An aspartate sits in a loop of this target, a PDZ domain-containing protein from Percomorphaceae fish, its negative charge flanked by greasy side chains and a nearby arginine. The binder facing it is a nanobody.

Target sequence: MSKVIQKKNHWITKVNECTLVPDACGELNVELRGGAENGEFPYVGHVGEDLLLQDGKLCEGELLLEVDGLAVPGLPLYDISALVKFCNGPIRMRTVRQG

Starting nanobody: QVQLQESGGGLVQSGGSLRLSCAASRNIGIFGREGWYRQAPGNQRELVASIFSDGSIEYVDSVKGRFTISRDIAENTVYLQMNSLNPEDTAVYYCKGILREDYRPVQYWGKGTQVTVSS

The two are predicted to dock like this:
Amino acid sequence: MSKVIQKKNHWITKVNECTLVPDACGELNVELRGGAENGEFPYVGHVGEDLLLQDGKLCEGELLLEVDGLAVPGLPLYDISALVKFCNGPIRMRTVRQG
Amino acid sequence: QVQLQESGGGLVQSGGSLRLSCAASRNIGIFGREGWYRQAPGNQRELVASIFSDGSIEYVDSVKGRFTISRDIAENTVYLQMNSLNPEDTAVYYCKGILREDYRPVQYWGKGTQVTVSS
Repeated sequence: MSKVIQKKNHWITKVNECTLVPDACGELNVELRGGAENGEFPYVGHVGEDLLLQDGKLCEGELLLEVDGLAVPGLPLYDISALVKFCNGPIRMRTVRQG
Repeated sequence: QVQLQESGGGLVQSGGSLRLSCAASRNIGIFGREGWYRQAPGNQRELVASIFSDGSIEYVDSVKGRFTISRDIAENTVYLQMNSLNPEDTAVYYCKGILREDYRPVQYWGKGTQVTVSS
């Protein structure tokens, strides 16, 4: 019991890194929400059942820190979405779970 | 306006080596990702290697152990050392950089350099 609690708390403080791969239609099957035009930190919305991960994991509600090595807090969601939409193969994201 | 310029492509026999360079026209700060991509005729452009703002490096499996990406910050240049080349490496190689300009992400592509590997 205590190891499980410690593992959860340790995990909550860690930056998560993942690599997403576009599907055959060029879609990543993940929704992004928030962003500067909404006065919110950007975060991961609905994660589609067709999400293809080359590496790592991605969960709904995680705060979005980087897309392809570019810090995204403070950007409008439109610009963050354009980065994701214009990917040419695998795209790296860094996220953090909300505490 | 940043311009990326590739050089170092050419014709080489199987088993040979080439070193590609991608020079930026000016120092514009830190790229989030600088990457090499390639496109063979009739295929989609595919990622080959990346170097990120934090210095981490990623390769696709087909080039691991054969290709090495590196960066010279002082010269605003990214390199791709390609060893043990085979005909399947034949493609136009492009460099790409991503950065923030005036709080907007901007992508830059080079014009490409041809790499041809003969049997």

Residues are numbered sequentially along each chain, without an antibody numbering scheme. Every structure and outcome here is a model's prediction, unverified by experiment.

That aspartate is the target's Asp68, and it forms a salt bridge with the binder's Arg33 in CDR1. CDR2 faces the target's Arg92 and Arg94, while CDR3 lies against its Leu70 and the helix carrying Asp79, Leu83 and Phe86. All substitutions are in the binder, and each variant is built on and compared with the current lead.

## Variant 1: a ring in CDR3

Gln107Tyr is expected to improve binding. The glutamine only grazes the target's Phe86, whereas tyrosine packs against Leu83, Phe86 and Cys87 and hydrogen bonds to Asp68. Covering that hydrophobic patch probably outweighs a few contacts lost elsewhere. This becomes the current lead.

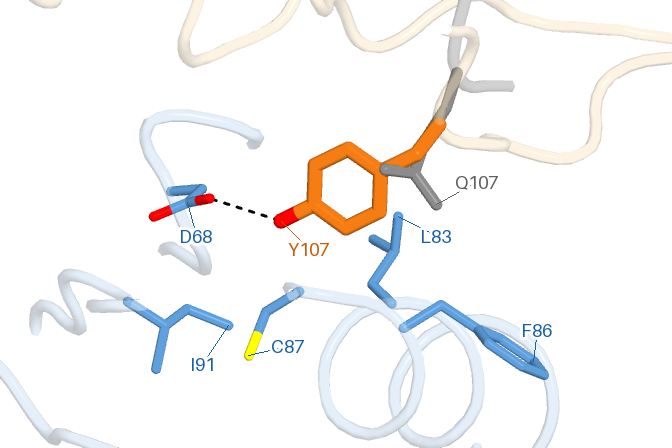
Gln107Tyr near the target's Asp68, Leu83, Phe86 and Cys87, with the old side chain gray, the new one orange and target residues blue. Each close-up shows one of several predicted models, with close polar atoms joined by dashes; the text counts only contacts that most of the models share.

## Variant 2: all three CDRs

If Arg33Asn/Phe52Tyr/Ile98Leu is made, the binder is predicted to bind far worse. No reliable pose emerges, so only the old contacts offer clues. Phe52 rests on the target's Asp68 and Arg92, and Ile98 brushes Asp68 and Leu70. Arg33 is the likeliest loss, since short, neutral asparagine cannot replace its salt bridge.

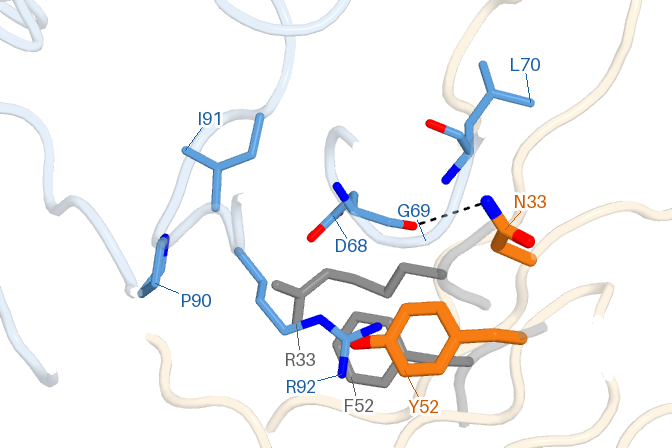
Arg33Asn/Phe52Tyr beside the target's Asp68, Pro90 and Arg92.

## Variant 3: positions 33 and 98

Predicted consequence of Arg33Asn/Ile98Leu: greatly weakened binding. The model again cannot place the binder with confidence, even with Phe52 intact. Besides pairing with the target's Asp68, Arg33 hydrogen bonds to the Pro90 backbone, so it remains the main suspect, though the two substitutions are not separated here.

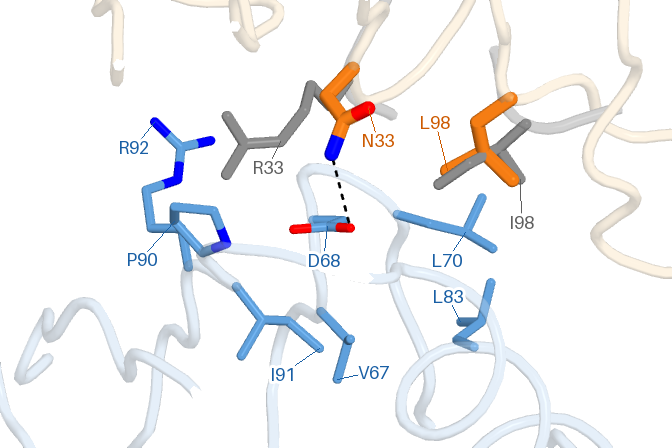
Arg33Asn/Ile98Leu among the target's Asp68, Leu70, Leu83 and Pro90.

## Variant 4: the CDR3 proline

Where Pro105Phe is made, predicted affinity falls sharply. Proline nestles against the target's Leu70, Asp79 and Leu83, and with phenylalanine there is no dependable pose. The large ring probably cannot fit so close to the helix.

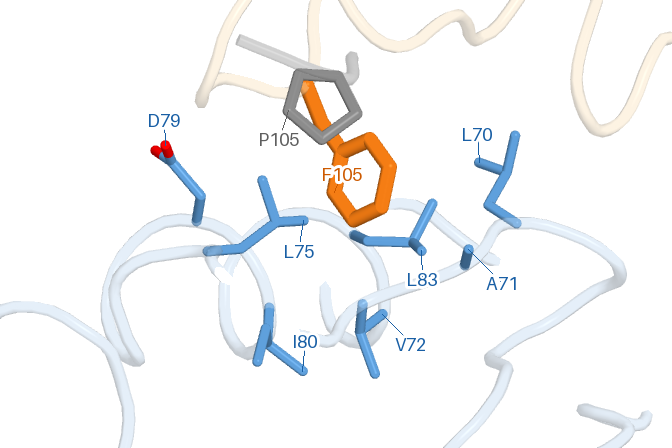
Pro105Phe beside the target's Leu70, Asp79 and Leu83.

## Variant 5: CDR2 and a lysine

Phe52Ser/Asp54Trp/Lys96Ser is expected to weaken binding severely. It removes the ring lying on the target's Asp68 and Arg92, the salt bridge to Arg94, and CDR3's hydrogen bond to the Cys87 backbone. The binding pose becomes uncertain, and any of these losses could contribute.

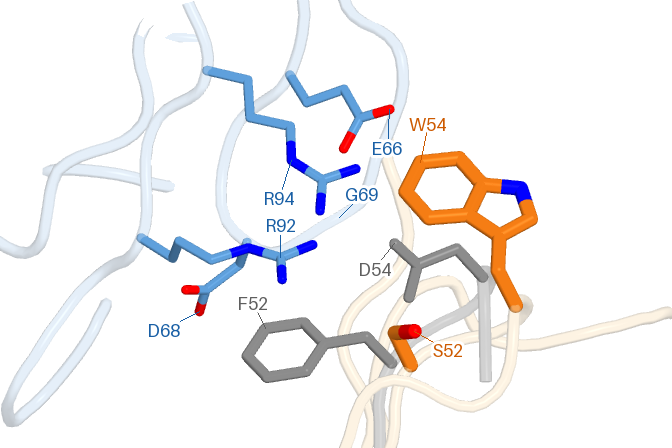
Phe52Ser/Asp54Trp laid onto the earlier design's pose, near the target's Asp68, Arg92 and Arg94.

## Variant 6: positions 52 and 54

If Phe52Leu/Asp54Glu is made, the binder should bind much worse, according to the model, which finds no convincing pose. Both swaps preserve the general chemistry, so shape may be the issue. Leucine lacks a flat face for the target's Arg92, and the longer glutamate may misplace the charge that meets Arg94.

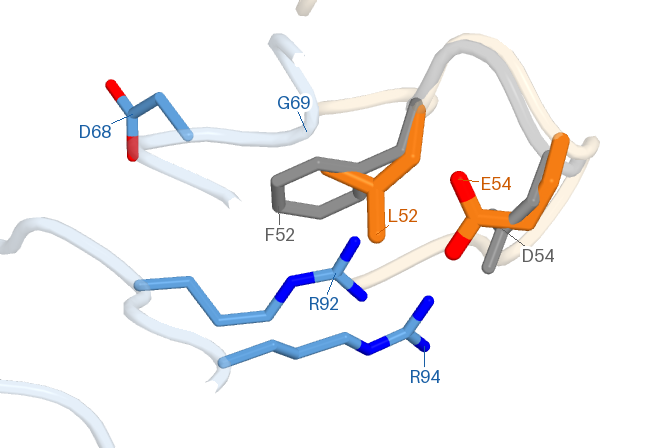
Phe52Leu/Asp54Glu overlaid on the earlier design's pose, by the target's Asp68, Arg92 and Arg94.

## Variant 7: two arginines

Expected consequence of Arg33Tyr/Arg100Tyr: much weaker binding. The complex can no longer be modelled reliably. Arg100 in CDR3 only skims the target's Leu70 and Leu75, which points toward Arg33: tyrosine has length, but no positive charge to offer Asp68.

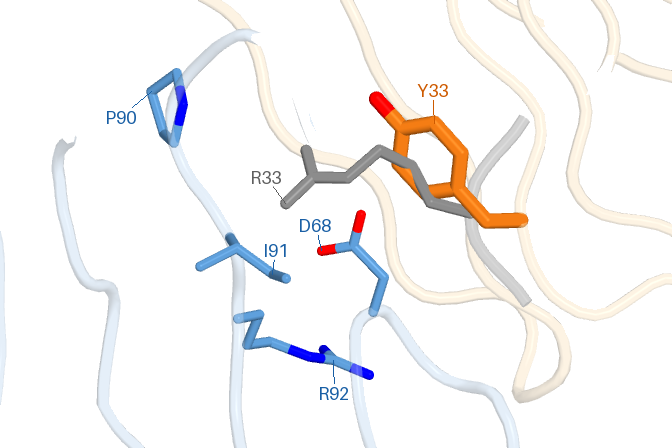
Arg33Tyr superimposed on the earlier design's pose, near the target's Asp68 and Pro90.

## Variant 8: positions 33 and 107

Where Arg33Asn/Tyr107Trp is made, computed affinity drops steeply, and no trustworthy pose remains. Both original residues bond to the target's Asp68. Tryptophan lacks tyrosine's hydroxyl and may crowd Leu83 and Phe86, but it cannot be judged separately from the loss of the arginine.

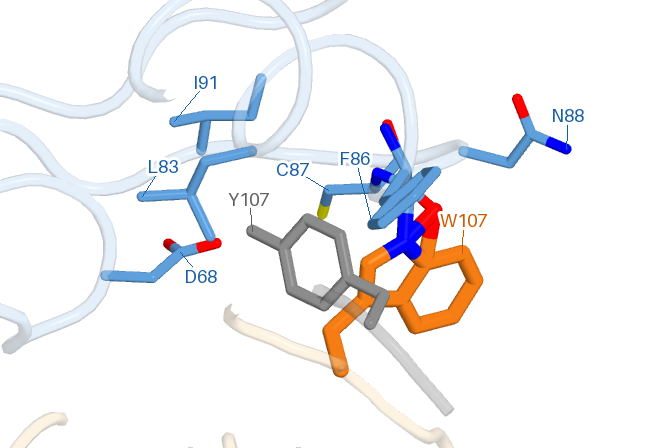
Tyr107Trp near the target's Asp68, Leu83, Phe86 and Cys87.

## Variant 9: CDR2 and CDR3

Phe52Tyr/Tyr103Asn/Pro105Ala is expected to strengthen binding. Tyr52 keeps the ring on the target's Asp68 and Arg92 and adds Gly69. Asn103 lightly touches the stretch from Gly74 to Pro76, plus Asp79, where tyrosine had no steady contact. Ala105 stays against Asp79 and Leu83, and its backbone hydrogen bonds to Asp79, plausibly through the NH that proline lacks.

Some hydrogen bonds disappear, including Tyr107's to Asp68, and that ring now only brushes Phe86. No single substitution can take the credit, and all three pass into the current lead.

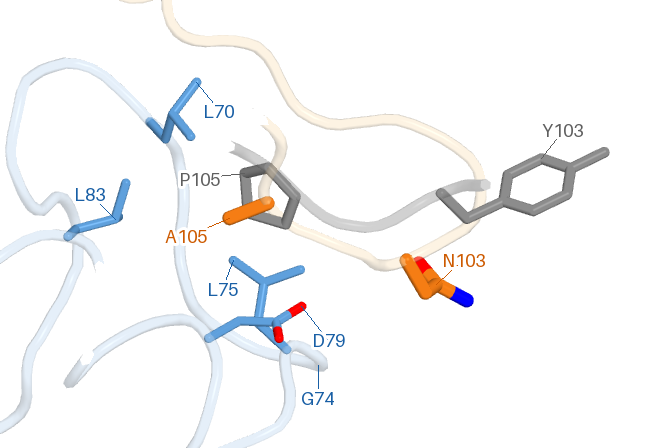
Tyr103Asn/Pro105Ala beside the target's Gly74, Leu75, Asp79 and Leu83.

## Variant 10: positions 58 and 107

If Glu58Gln/Tyr107Met is made, the binder is predicted to bind better. In CDR2, a glutamate that barely reaches the target's Thr19 gives way to a glutamine that hydrogen bonds to the target's Gln54 and packs on Pro90. Flexible Met107 settles against Ala82, Leu83 and Phe86, a patch the tyrosine had largely left. Tyr52 also gains a hydrogen bond to the Arg92 backbone. Either substitution could drive the gain, and both join the current lead.

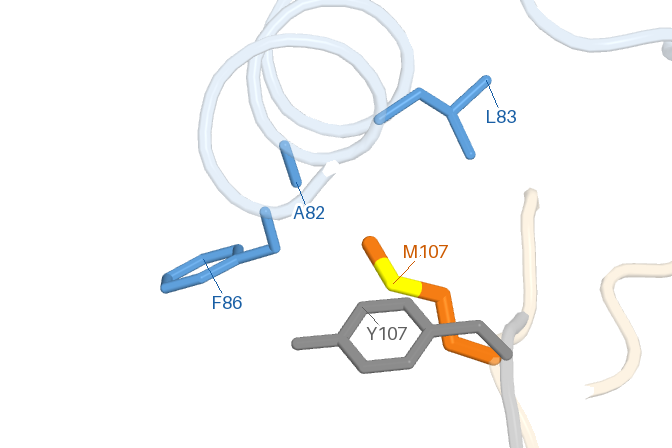
Tyr107Met against the target's Ala82, Leu83 and Phe86.

## Variant 11: further along CDR2

Modelled consequence of Ser56Glu/Gln58Trp: roughly preserved binding. Glu56 turns a glancing contact with the target's Arg92 into a salt bridge, but sits near the similarly charged Glu17. Trp58 still packs on Pro90 while giving up the hydrogen bond to the target's Gln54. Gains and losses may cancel, and the current lead stays.

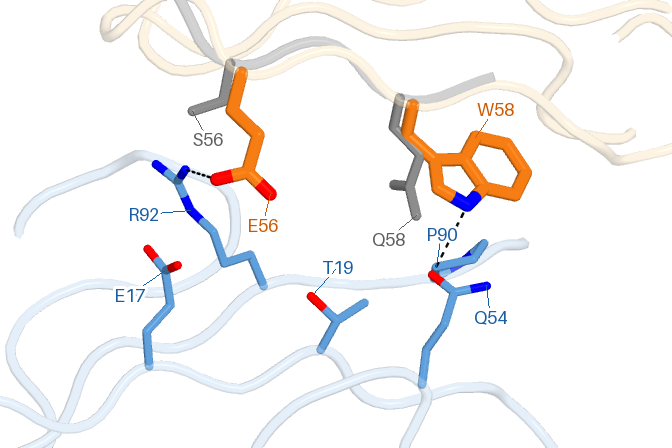
Ser56Glu/Gln58Trp near the target's Glu17, Gln54, Pro90 and Arg92.

## Variant 12: a CDR1 glycine

Where Gly32Phe is made, predicted affinity slips. The ring packs on the target's Gly69 and Leu70, which glycine hardly touches. However, Ala105 loses the target's Leu83, Met107 loses Ala82, and Lys96 loses a hydrogen bond to the Phe86 backbone. The added bulk seems to nudge CDR3 away from the helix.

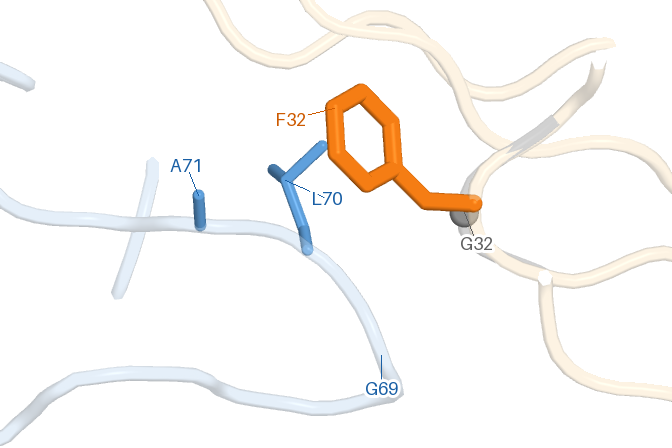
Gly32Phe beside the target's Gly69, Leu70 and Ala71.

## Variant 13: CDR1 and CDR2

Arg33Asn/Ser53Gly/Ser56Asn is expected to weaken binding greatly. Asn33 loses the target's Asp68 and Pro90 and ends up grazing Asp79, suggesting that the binder has shifted. Positions 53 and 56 lose their faint contacts with Gly69 and Arg92. The missing arginine is the likeliest cause, although it is never changed alone.

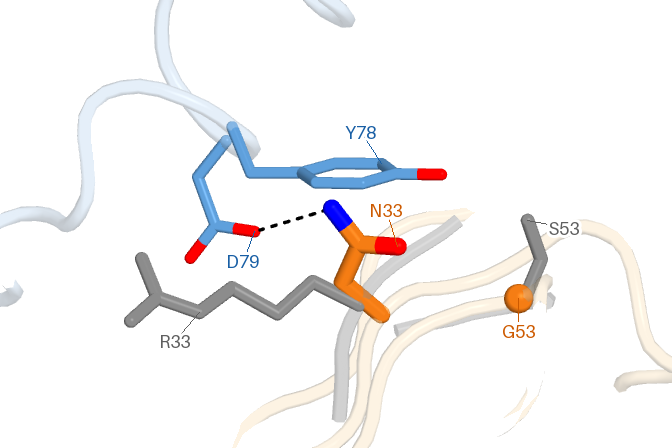
Arg33Asn/Ser53Gly with the old binder laid onto the new pose, showing the target's Tyr78 and Asp79.

## Variant 14: an isomer in CDR3

If Ile98Leu is made, the binder is predicted to bind about equally well. Leucine keeps the target's Asp68 and Leu70 and adds Leu83, while Met107 loses Ala82 and Phe86, an apparently even trade. The current lead keeps isoleucine. This tolerance further implicates Arg33Asn in variants 2 and 3, though those had a different background.

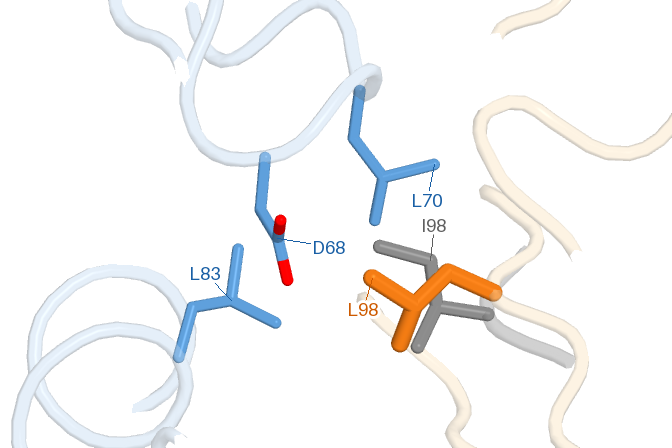
Ile98Leu among the target's Asp68, Leu70 and Leu83.

## Variant 15: positions 53, 58 and 98

Predicted consequence of Ser53Arg/Gln58Asn/Ile98Leu: far weaker binding. Arg53 finds no steady partner where serine brushed the target's Gly69, and the shorter Asn58 reaches neither the target's Gln54 nor Pro90. Leu98 packs on Leu70 and Leu83 but leaves Asp68. Since Ile98Leu alone is tolerated, the CDR2 substitutions are probably involved, perhaps partly by adding positive charge near the target's arginines.

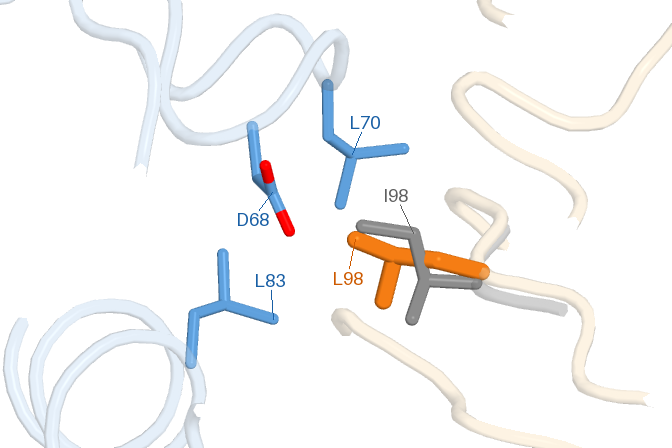
Ile98Leu in this variant, near the target's Asp68, Leu70 and Leu83.

## Variant 16: the CDR2 aspartate

Where Asp54Tyr is made, modelled affinity declines. In the current lead, the binder's Asp54 forms salt bridges with the target's Arg92 and Arg94, while tyrosine merely brushes Glu66 and Arg92. Those bridges appear to be worth more than relief from the like charge of the target's Glu17.

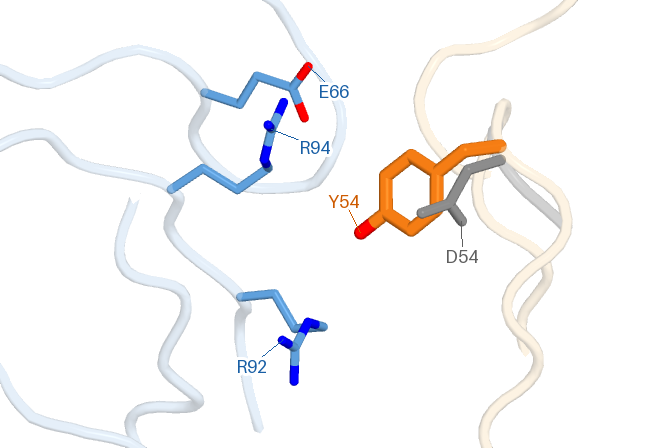
Asp54Tyr near the target's Glu66, Arg92 and Arg94.

## Variant 17: the CDR2 tyrosine

Tyr52Ile is expected to weaken binding sharply. Tyrosine spans the target's Asp68, Gly69 and Arg92 and hydrogen bonds to the Arg92 backbone; isoleucine keeps only the packing on Arg92. The binder's Asp54 also loses its bridge to Arg94. Together with the earlier serine and leucine variants, this suggests that a flat aromatic ring helps seat CDR2.

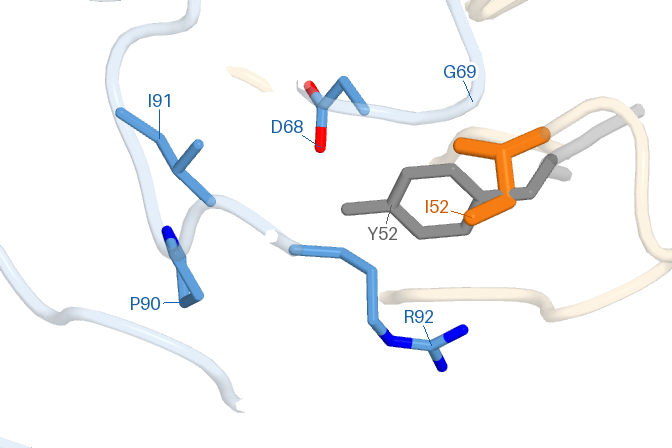
Tyr52Ile beside the target's Asp68, Gly69 and Arg92.

## What this target wants

The best design is variant 10, which differs from the start by Phe52Tyr/Glu58Gln/Tyr103Asn/Pro105Ala/Gln107Met. It is predicted to bind far better than the starting nanobody, with a confidently modelled interface.

Final sequence: QVQLQESGGGLVQSGGSLRLSCAASRNIGIFGREGWYRQAPGNQRELVASIYSDGSIQYVDSVKGRFTISRDIAENTVYLQMNSLNPEDTAVYYCKGILREDNRAVMYWGKGTQVTVSS

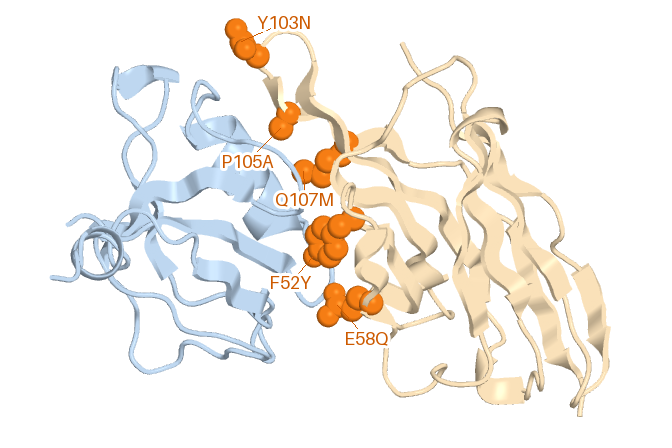
The whole final complex, with the target pale blue, the binder pale orange and side chains that differ from the start as orange spheres.

Around the target's Asp68 and its arginines, the predictions favor a long, positive side chain at binder position 33, an aromatic ring at 52, and aspartate at 54 to pair with Arg92 and Arg94. Glutamine suits position 58, where it reaches the target's Gln54 and Pro90.

Along the target's helix, they favor a small residue at binder position 105, a hydrophobic one such as methionine at 107, and isoleucine or leucine at 98 against Leu70. The binder's Arg104 pairs with Asp79 and its framework contacts Asn88, though neither is tested by substitution.

The predictions argue against replacing Arg33, removing the ring at 52 or the charge at 54, and putting bulky rings at 32 or 105. A new contact appears to help only when the rest of the interface stays seated.